# A nanobody against the copper chaperone PCu(A)C

Target, PCu(A)C from Salmonella enterica: MKNYEGEELAFLVPLSHVNHSYIPESEFSPNEGGFVFISMGTAYINLKSSKTYYLEYSIFNKSGVDILKQDENSMSGFSNLYSPENDNELPISSLFHMFLKMPDGIYKCTMKLLNKDKTCLDEKSIKFIVTSEQP

Starting nanobody: EVQLVESGGGLVQPGGSLTLSCAASGFTFSENFMAWYRQAPGKKRELVAGIYDYPITEYMDSVKGRFTISRDNAKNSVYLQMNSLRAEDTAVYYCARSTVWSFDVLVGPHWGQGTLVTVSS

A model of the two together, with the target as the first chain:
């Protein structure tokens, strides 16, 4: 019998919000101000209730720049995913929302599952494109 | 250094109103998503409302129609107008900055110290 012990991210999928539903999409359009509303869905495999986990996330433009780090004091996308000491429920999945000024181009979202020492247990990446509508 | 300072909390009767304020410094305020979170005793901290660089807003379902978030980029401030308050709105309210949010998972790289709102007869 196989022993499945590793913690993993099961998937990473970009989503748009249409008619009260989240729909998988690979292409997004900015609003009048140049901002894109995008959601990311992910799920977790083999998290252990006795352990602490973090999620770290980035959005890279084609030049490899993480656009979530708009200044050096602000941001990596980072969350405490689970800690047994905080009486949290162990997560099965997560939905993240973003509202970002994004010039046209191809972007890559990367999510890393980290243990309490910030060691990366798993990583997933997904690309999407931002295209403005022509007049 | 990023600083977020909340004010305006207090004791209020059910059905009453309060306005919370958050003064921000140490970052480019106009380019950041700003949000209010709350944490009731013995509960997880949760996203209440958020506001983008222009007047697009998001609210948790239980506060829609009762709470209004606003921002003043010239004063580096964000506000939460809370109306029709209920006992379940009792919590410490925190101001936060981020470009990512989730109603499922706590997300927030920088927090204020919080301001207590108590809704009680």
């Amino acid at each position: 019998m196989k022993n499945y012990e590793g913690e993993e991210l099961a998937f990473l999928v970009p989503l748009s919000h249409v008619n009260h539903s989240y729909i998988p999409e690979s292409e997004f359009s900015p609003n009048e101000g140049g901002f894109v509303f995008i959601s990311m869905g992910t799920a977790y495999i083999n998290l252990k209730s006795s352990k602490t986990y973090y999620l770290e996330y980035s959005i890279f433009n084609k030049s490899g720049v993480d656009i979530l780090k708009q200044d050096e004091n602000s941001m990596s996308g980072f969350s405490n995913l689970y800690s047994p000491e905080n009486d949290n429920e162990l997560p099965i999945s997560s939905l993240f929302h973003m509202f970002l000024k994004m010039p046209d181009g191809i972007y890559k979202c990367t999510m890393k599952l980290l243990n309490k020492d910030k060691t990366c247990l798993d990583e997933k990446s997904i690309k999407f494109i931002v295209t403005s509508e022509q007049p | 250094e990023v600083q977020l300072v909340e004010s305006g909390g207090g004791l209020v009767q059910p059905g009453g109103s309060l306005t919370l304020s958050c003064a921000a410094s140490g970052f480019t305020f106009s380019e950041n998503f700003m949000a209010w979170y709350r944490q009731a005793p013995g509960k997880k901290r949760e996203l209440v409302a958020g506001i983008y660089d222009y007047p697009i807003t998001e609210y948790m379902d239980s506060v829609k129609g009762r709470f209004t978030i606003s921002r003043d980029n010239a004063k580096n401030s964000v506000y939460l107008q809370m109306n029709s308050l209920r006992a379940e709105d009792t919590a410490v309210y925190y101001c936060a900055r981020s470009t990512v949010w989730s109603f499922d998972v706590l997300v927030g790289p920088h927090w204020g110290q919080g301001t207590l709102v108590t809704v009680s007869s």

The site lies mainly on target strands rich in aromatic and other nonpolar residues, notably the stretch from Leu95 to Leu100, with Asp71 in a nearby loop. The nanobody meets it chiefly through its third binding loop, CDR3, with some contact from CDR2.

All structures and binding outcomes here are computed by a model, not measured. Numbering runs sequentially along each chain, without an antibody scheme. Every change is in the binder, and each variant is built from and compared with the incumbent, the best design so far.

## CDR3 along the strands

How do Arg97→Leu, Ser102→Ile, Asp104→Glu and Val105→Ser alter recognition of the target?

Prediction: Recognition worsens. Binder Arg97 originally forms a salt bridge with target Asp71, Ser102 and Asp104 hydrogen-bond to the target's Leu95 backbone, and Val105 rests on target Leu81 and Phe96. The variant cannot be placed reliably. Lost polar bonds and packing are plausible causes, but no single change can be blamed.

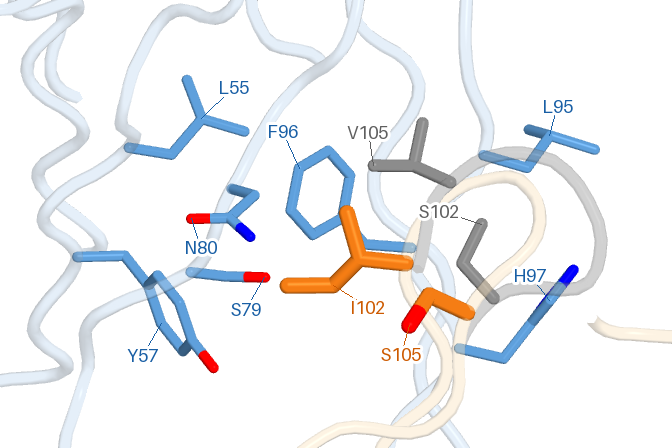
Ser102→Ile and Val105→Ser near target Leu95 and Phe96, with old side chains gray, new ones orange and target residues blue. Dashes in these pictures mark polar contacts in a single prediction; some don't hold up in repeat predictions, and the text doesn't count them.

Are Thr28→Tyr, Val100→Trp, Trp101→Val and Val105→Asn together enhancing, neutral or detrimental to affinity?

Prediction: Detrimental. Binder Thr28 has no stable contact, but Val100 meets target Leu68 and Met98, while Trp101 covers target Phe37, His97, Met98 and Phe99. Swapping small and large side chains may spoil both fits, though no dependable structure confirms this.

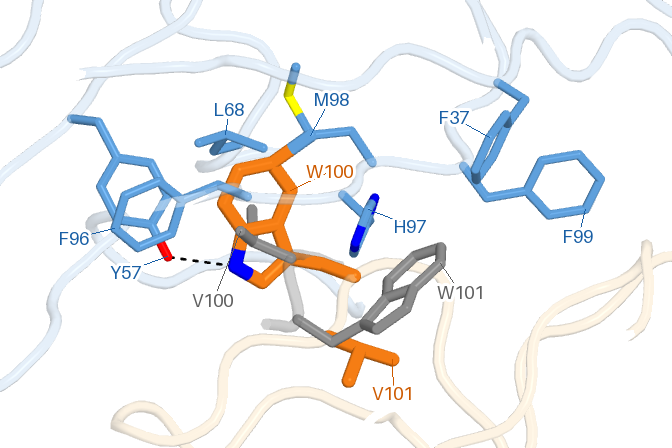
Val100→Trp and Trp101→Val among target Phe37, Leu68 and Met98.

How does the Asp104→Asn variant bind compared with the incumbent?

Prediction: It binds more weakly. The aspartate hydrogen-bonds to the target's Leu95 backbone; the asparagine's placement is uncertain. Their similar sizes suggest that the charged carboxylate, a stronger hydrogen-bond acceptor, matters here.

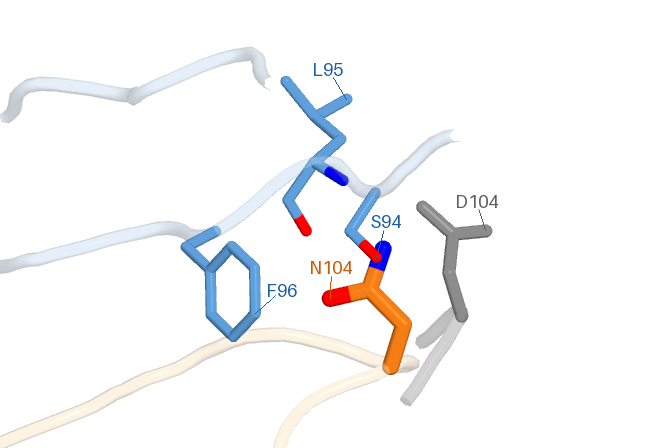
Asp104→Asn, laid onto the earlier design's pose, beside target Ser94 and Leu95.

Suppose Val100→Met were present. Would the nanobody become a poorer binder?

Prediction: No, about as good as before. Methionine keeps target Met98 and trades target Leu68 for Tyr57, Phe96 and His97. A flexible nonpolar chain seems to fit without benefit, so the starting design remains the incumbent.

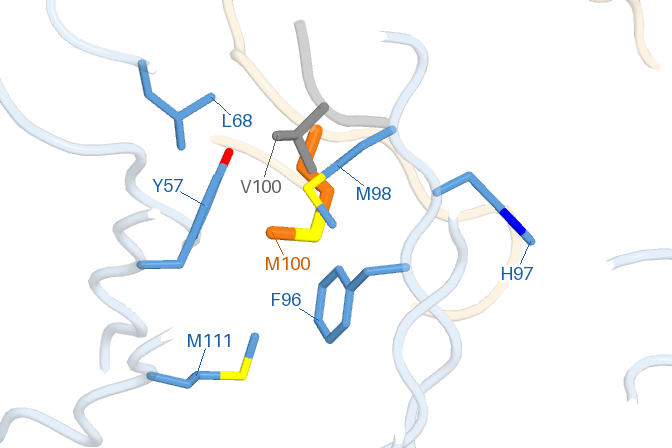
Val100→Met among target Tyr57, Leu68, Phe96 and Met98.

## The target loop and the aromatic patch

Does the variant with Phe27→Lys and Thr99→Arg show enhanced affinity?

Prediction: Yes, enhanced, and both changes carry forward. Binder Lys27 reaches target Asp71, where phenylalanine had no lasting contact. Binder Arg99 keeps threonine's contact with target Leu100 and adds Leu68 and Gln70. The nanobody shifts, and its Asn32 and Arg97 hydrogen-bond to target Gln70. Positive charge may suit this acidic loop, but neither change is tested alone.

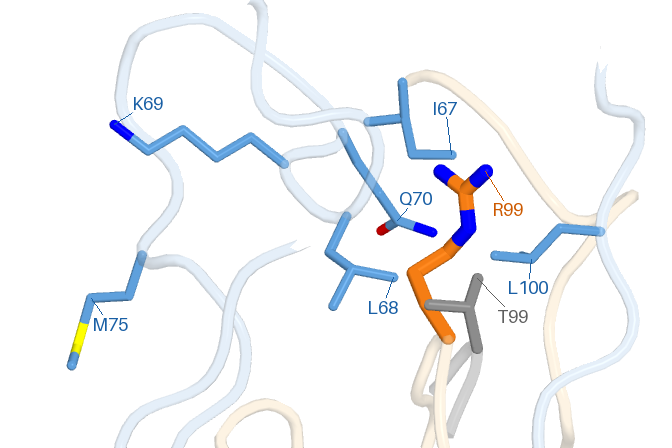
Thr99→Arg beside target Leu68, Gln70 and Leu100.

Do Asp53→Tyr and Tyr54→Met leave affinity intact?

Prediction: Yes, essentially intact, and the incumbent stays. Binder position 54 gives up target Phe35 and Phe99, while position 53, previously just grazing Phe35, now lies against Phe99. One tyrosine may compensate for the other.

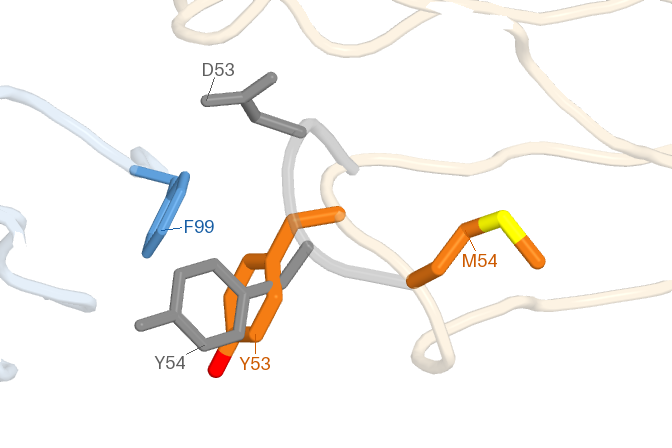
Asp53→Tyr and Tyr54→Met near target Phe99, with the old binder laid onto the new pose.

How do Tyr52→Lys, Asp53→Tyr, Val100→Thr and Trp101→Gln alter recognition?

Prediction: Recognition worsens greatly. In the incumbent, Tyr52 touches target Phe99, Val100 sits among target Tyr57, Leu68, Phe96 and Met98, and Trp101 lies along target His97. No trustworthy arrangement emerges for the variant; polar replacements probably suit this greasy surface poorly.

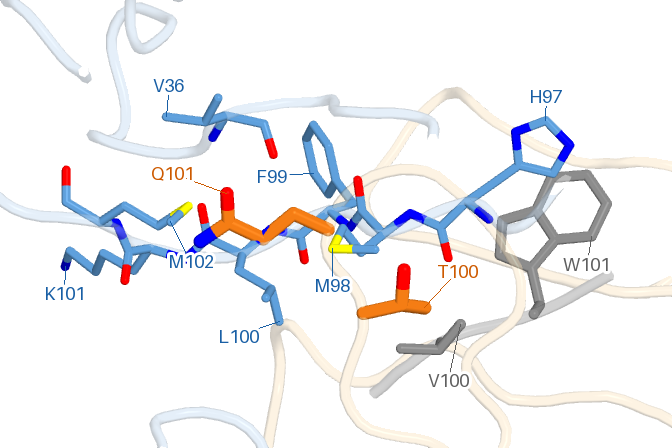
Val100→Thr and Trp101→Gln, laid onto the earlier design's pose, near target His97, Met98 and Phe99.

Is Tyr52→Val enhancing, neutral or detrimental to affinity?

Prediction: Enhancing, and this variant becomes the incumbent. Valine still touches target Phe99, but the binder shifts and its Trp101 regains target Phe37, Met98 and Phe99. The smaller residue may let the tryptophan settle, outweighing the loss of the hydrogen bonds to target Gln70 and of Arg99's contact with target Leu68.

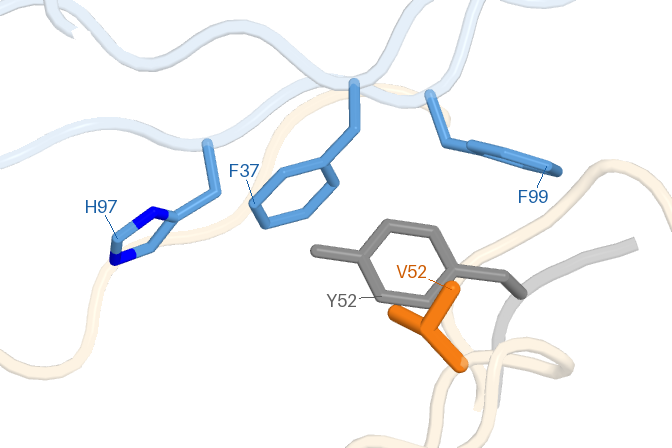
Tyr52→Val beside target Phe37, His97 and Phe99.

How does the Ile56→Trp variant bind compared with the incumbent?

Prediction: It binds about equally and is not kept. Either side chain rests on target Phe37, so the larger ring finds no new partner, while binder Arg99 loses target Leu100.

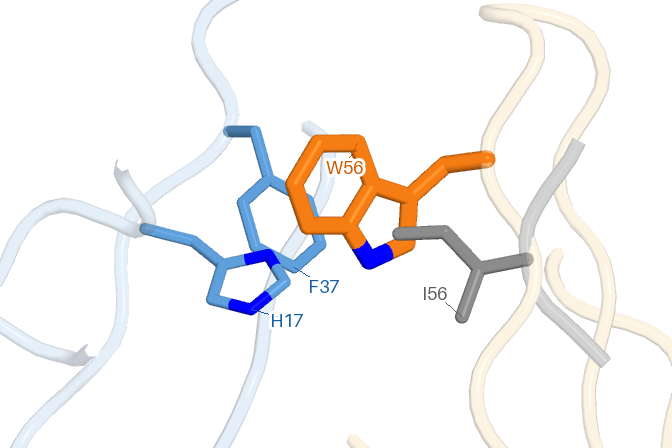
Ile56→Trp near target His17 and Phe37.

## CDR3 and the CDR1 rim

Suppose Phe103→Tyr and Asp104→Asn were present. Would the nanobody become a poorer binder?

Prediction: Yes, a far poorer one. The incumbent's Phe103 leans on target His97, and its Asp104 engages target Ser94 and the Leu95 backbone. The new contacts are unresolved. Asparagine is already unfavorable alone, but in a different incumbent, so the tyrosine's share is unclear.

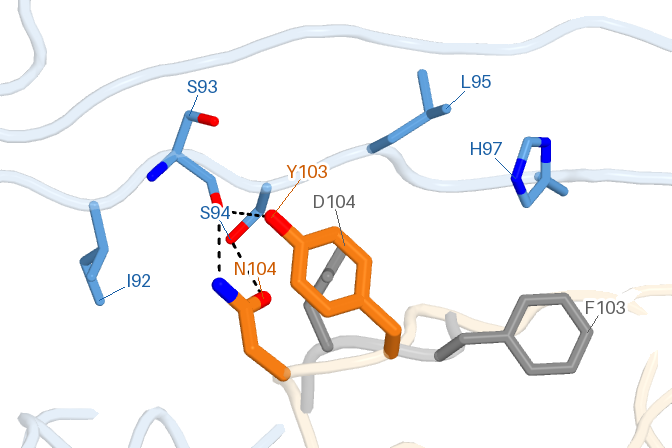
Phe103→Tyr and Asp104→Asn near target Ser94, Leu95 and His97.

Does the Ser30→Arg variant show enhanced affinity?

Prediction: No, comparable, so serine stays. Arginine reaches target Phe35, whereas serine has no steady partner. The cost of ordering a long, flexible chain may cancel the gain.

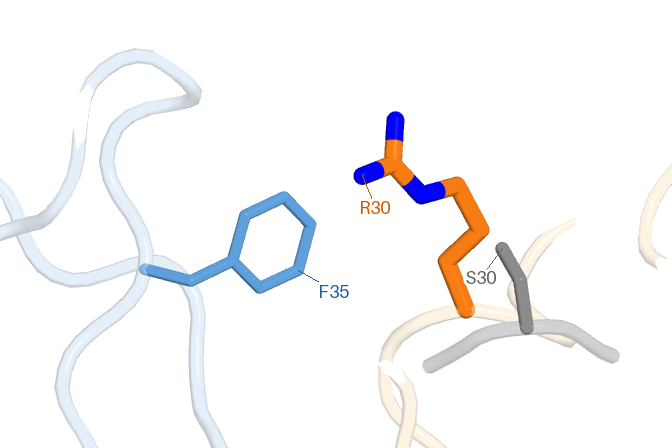
Ser30→Arg beside target Phe35.

Do Arg99→Tyr, Val100→Leu, Leu106→Phe and His110→Tyr leave affinity intact?

Prediction: No, affinity drops sharply. Binder Arg99 by now forms a salt bridge with target Asp71, which tyrosine cannot replace. Binder Val100 occupies its nonpolar cluster, Leu106 pairs backbones with target Asn80, and His110 skims target Asn73 and Met75. Added bulk may crowd the interface, but the variant's geometry is too uncertain to tell.

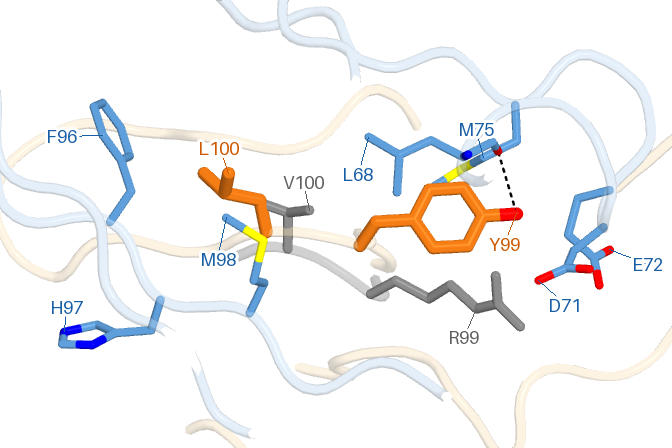
Arg99→Tyr and Val100→Leu near target Leu68, Asp71 and Met98.

How do Glu31→Asp, Arg97→Asn, Val100→Trp and Ser102→Arg alter recognition?

Prediction: Recognition worsens greatly. Binder Glu31 touches target Phe35, and Arg97 currently has no steady partner. Binder Val100 and Ser102 both lie against target Phe96, where much larger residues may not fit. Without a reliable complex, that remains an inference.

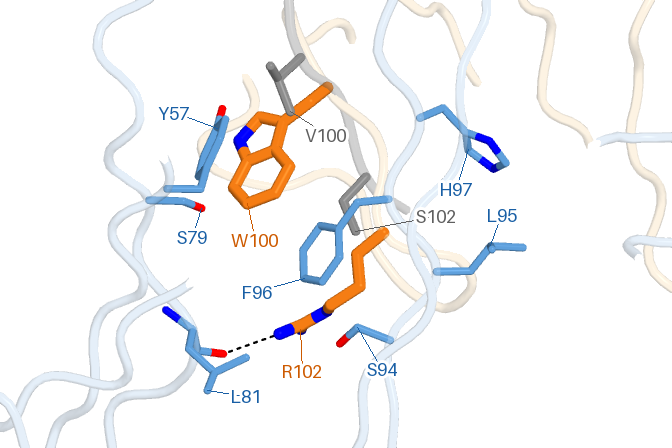
Val100→Trp and Ser102→Arg near target Tyr57, Leu95 and Phe96.

Is Asp104→Lys enhancing, neutral or detrimental to affinity?

Prediction: Detrimental. Lysine loses the bond to the target's Leu95 backbone and only brushes target Ser94 and nearby residues. Binder Lys44 also trades a salt bridge with target Asp87 for contact with target Tyr82. Like asparagine, lysine points to a need for a strong acceptor here.

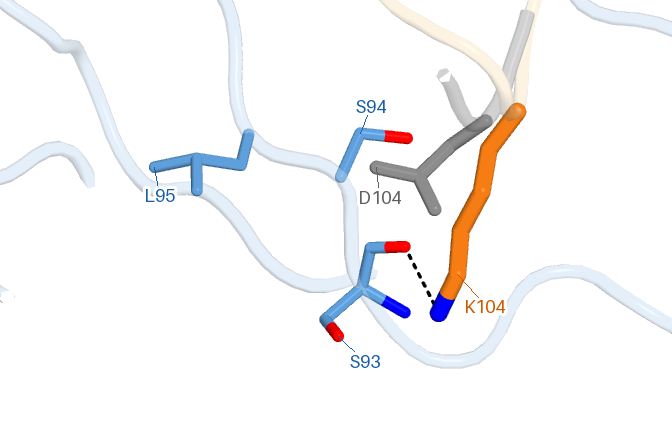
Asp104→Lys beside target Ser93, Ser94 and Leu95.

## The flanks of CDR3

How does the variant with Arg99→Phe and Leu106→Asn bind compared with the incumbent?

Prediction: It binds more weakly. The new phenylalanine touches target Asn73 and Leu100 and pairs backbones with target Phe99, but forfeits the salt bridge to target Asp71. Binder position 106 loses its backbone bond to target Asn80. These losses may outweigh the gains, though the two changes cannot be separated.

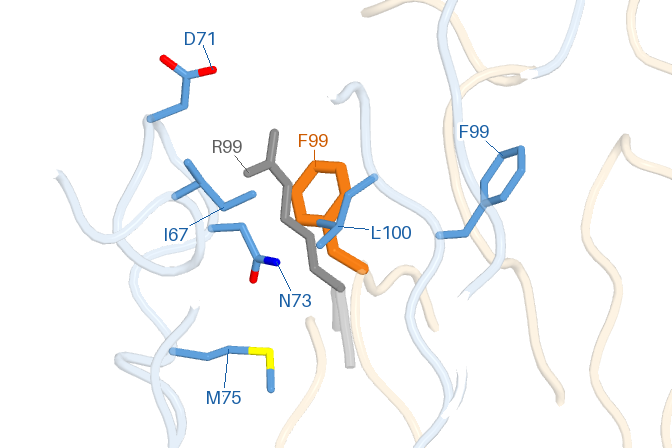
Arg99→Phe among target Asp71, Asn73, Phe99 and Leu100.

Suppose Lys27→Phe, Ile56→Trp, Arg99→Met and Gly108→Pro were present. Would the nanobody become a poorer binder?

Prediction: No, a far better one, and all four changes are kept. Binder Met99 lacks the salt bridge but lies against target Asp71, Ser74 and Leu100 and pairs backbones with target Phe99. Binder Trp56 adds target His17, and Tyr54 gains target Phe37, although Val100 loses target Tyr57 and Phe96. Binder Phe27 and Pro108 make only glancing contact; proline may instead stiffen CDR3. Credit belongs to the group, since Trp56 alone is neutral and the same backbone pairing appears in the preceding variant.

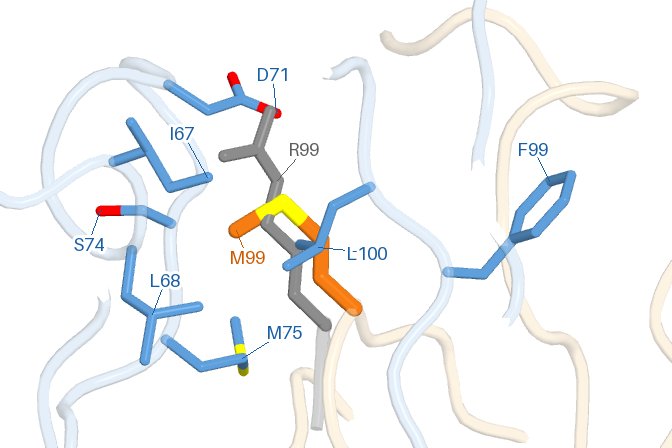
Arg99→Met among target Asp71, Ser74, Phe99 and Leu100.

Does the variant with Val100→Gly and Val107→Pro show enhanced affinity?

Prediction: No, greatly diminished. The two valines rest on target Met98 and Phe96, respectively. Glycine removes a side chain and proline may distort the backbone, though the model settles on no clear arrangement.

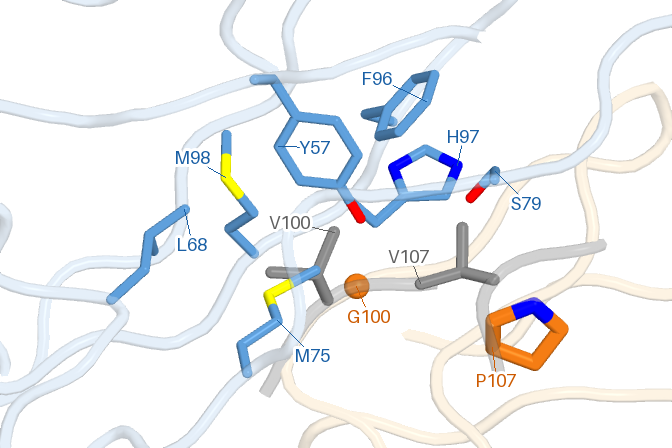
Val100→Gly and Val107→Pro near target Phe96 and Met98.

## The whole interface

The best design carries Tyr52→Val, Ile56→Trp, Thr99→Met and Gly108→Pro relative to the start, and is predicted to bind far better.

Final nanobody: EVQLVESGGGLVQPGGSLTLSCAASGFTFSENFMAWYRQAPGKKRELVAGIVDYPWTEYMDSVKGRFTISRDNAKNSVYLQMNSLRAEDTAVYYCARSMVWSFDVLVPPHWGQGTLVTVSS

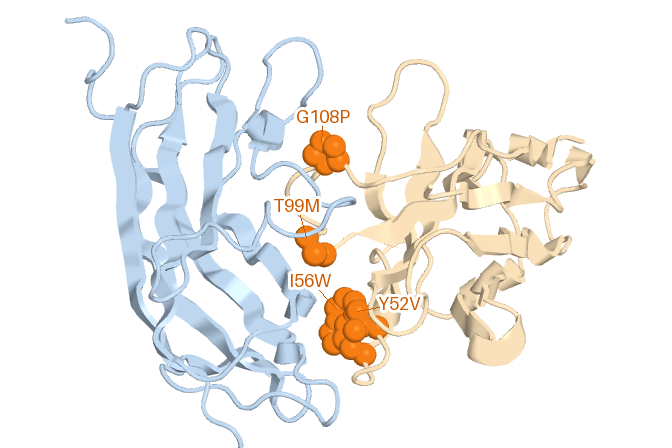
The final complex, with the target pale blue, the binder pale orange and side chains that differ from the start as orange spheres.

The predictions favor a CDR3 that hydrogen-bonds to the target's backbone while covering its nonpolar side chains. In the binder, that means aspartate at 104, valine or methionine at 100 and, on evidence from grouped changes only, tryptophan at 101, small polar serine at 102 and valines at 105 and 107. Valine is preferred to tyrosine at 52, and Phe27, Trp56, Met99 and Pro108 are favored together.

The predictions disfavor asparagine or lysine at 104, along with combinations that put tryptophan or glycine at 100, enlarge 102 or make the nonpolar core polar. An extra contact at the rim does not by itself improve predicted binding.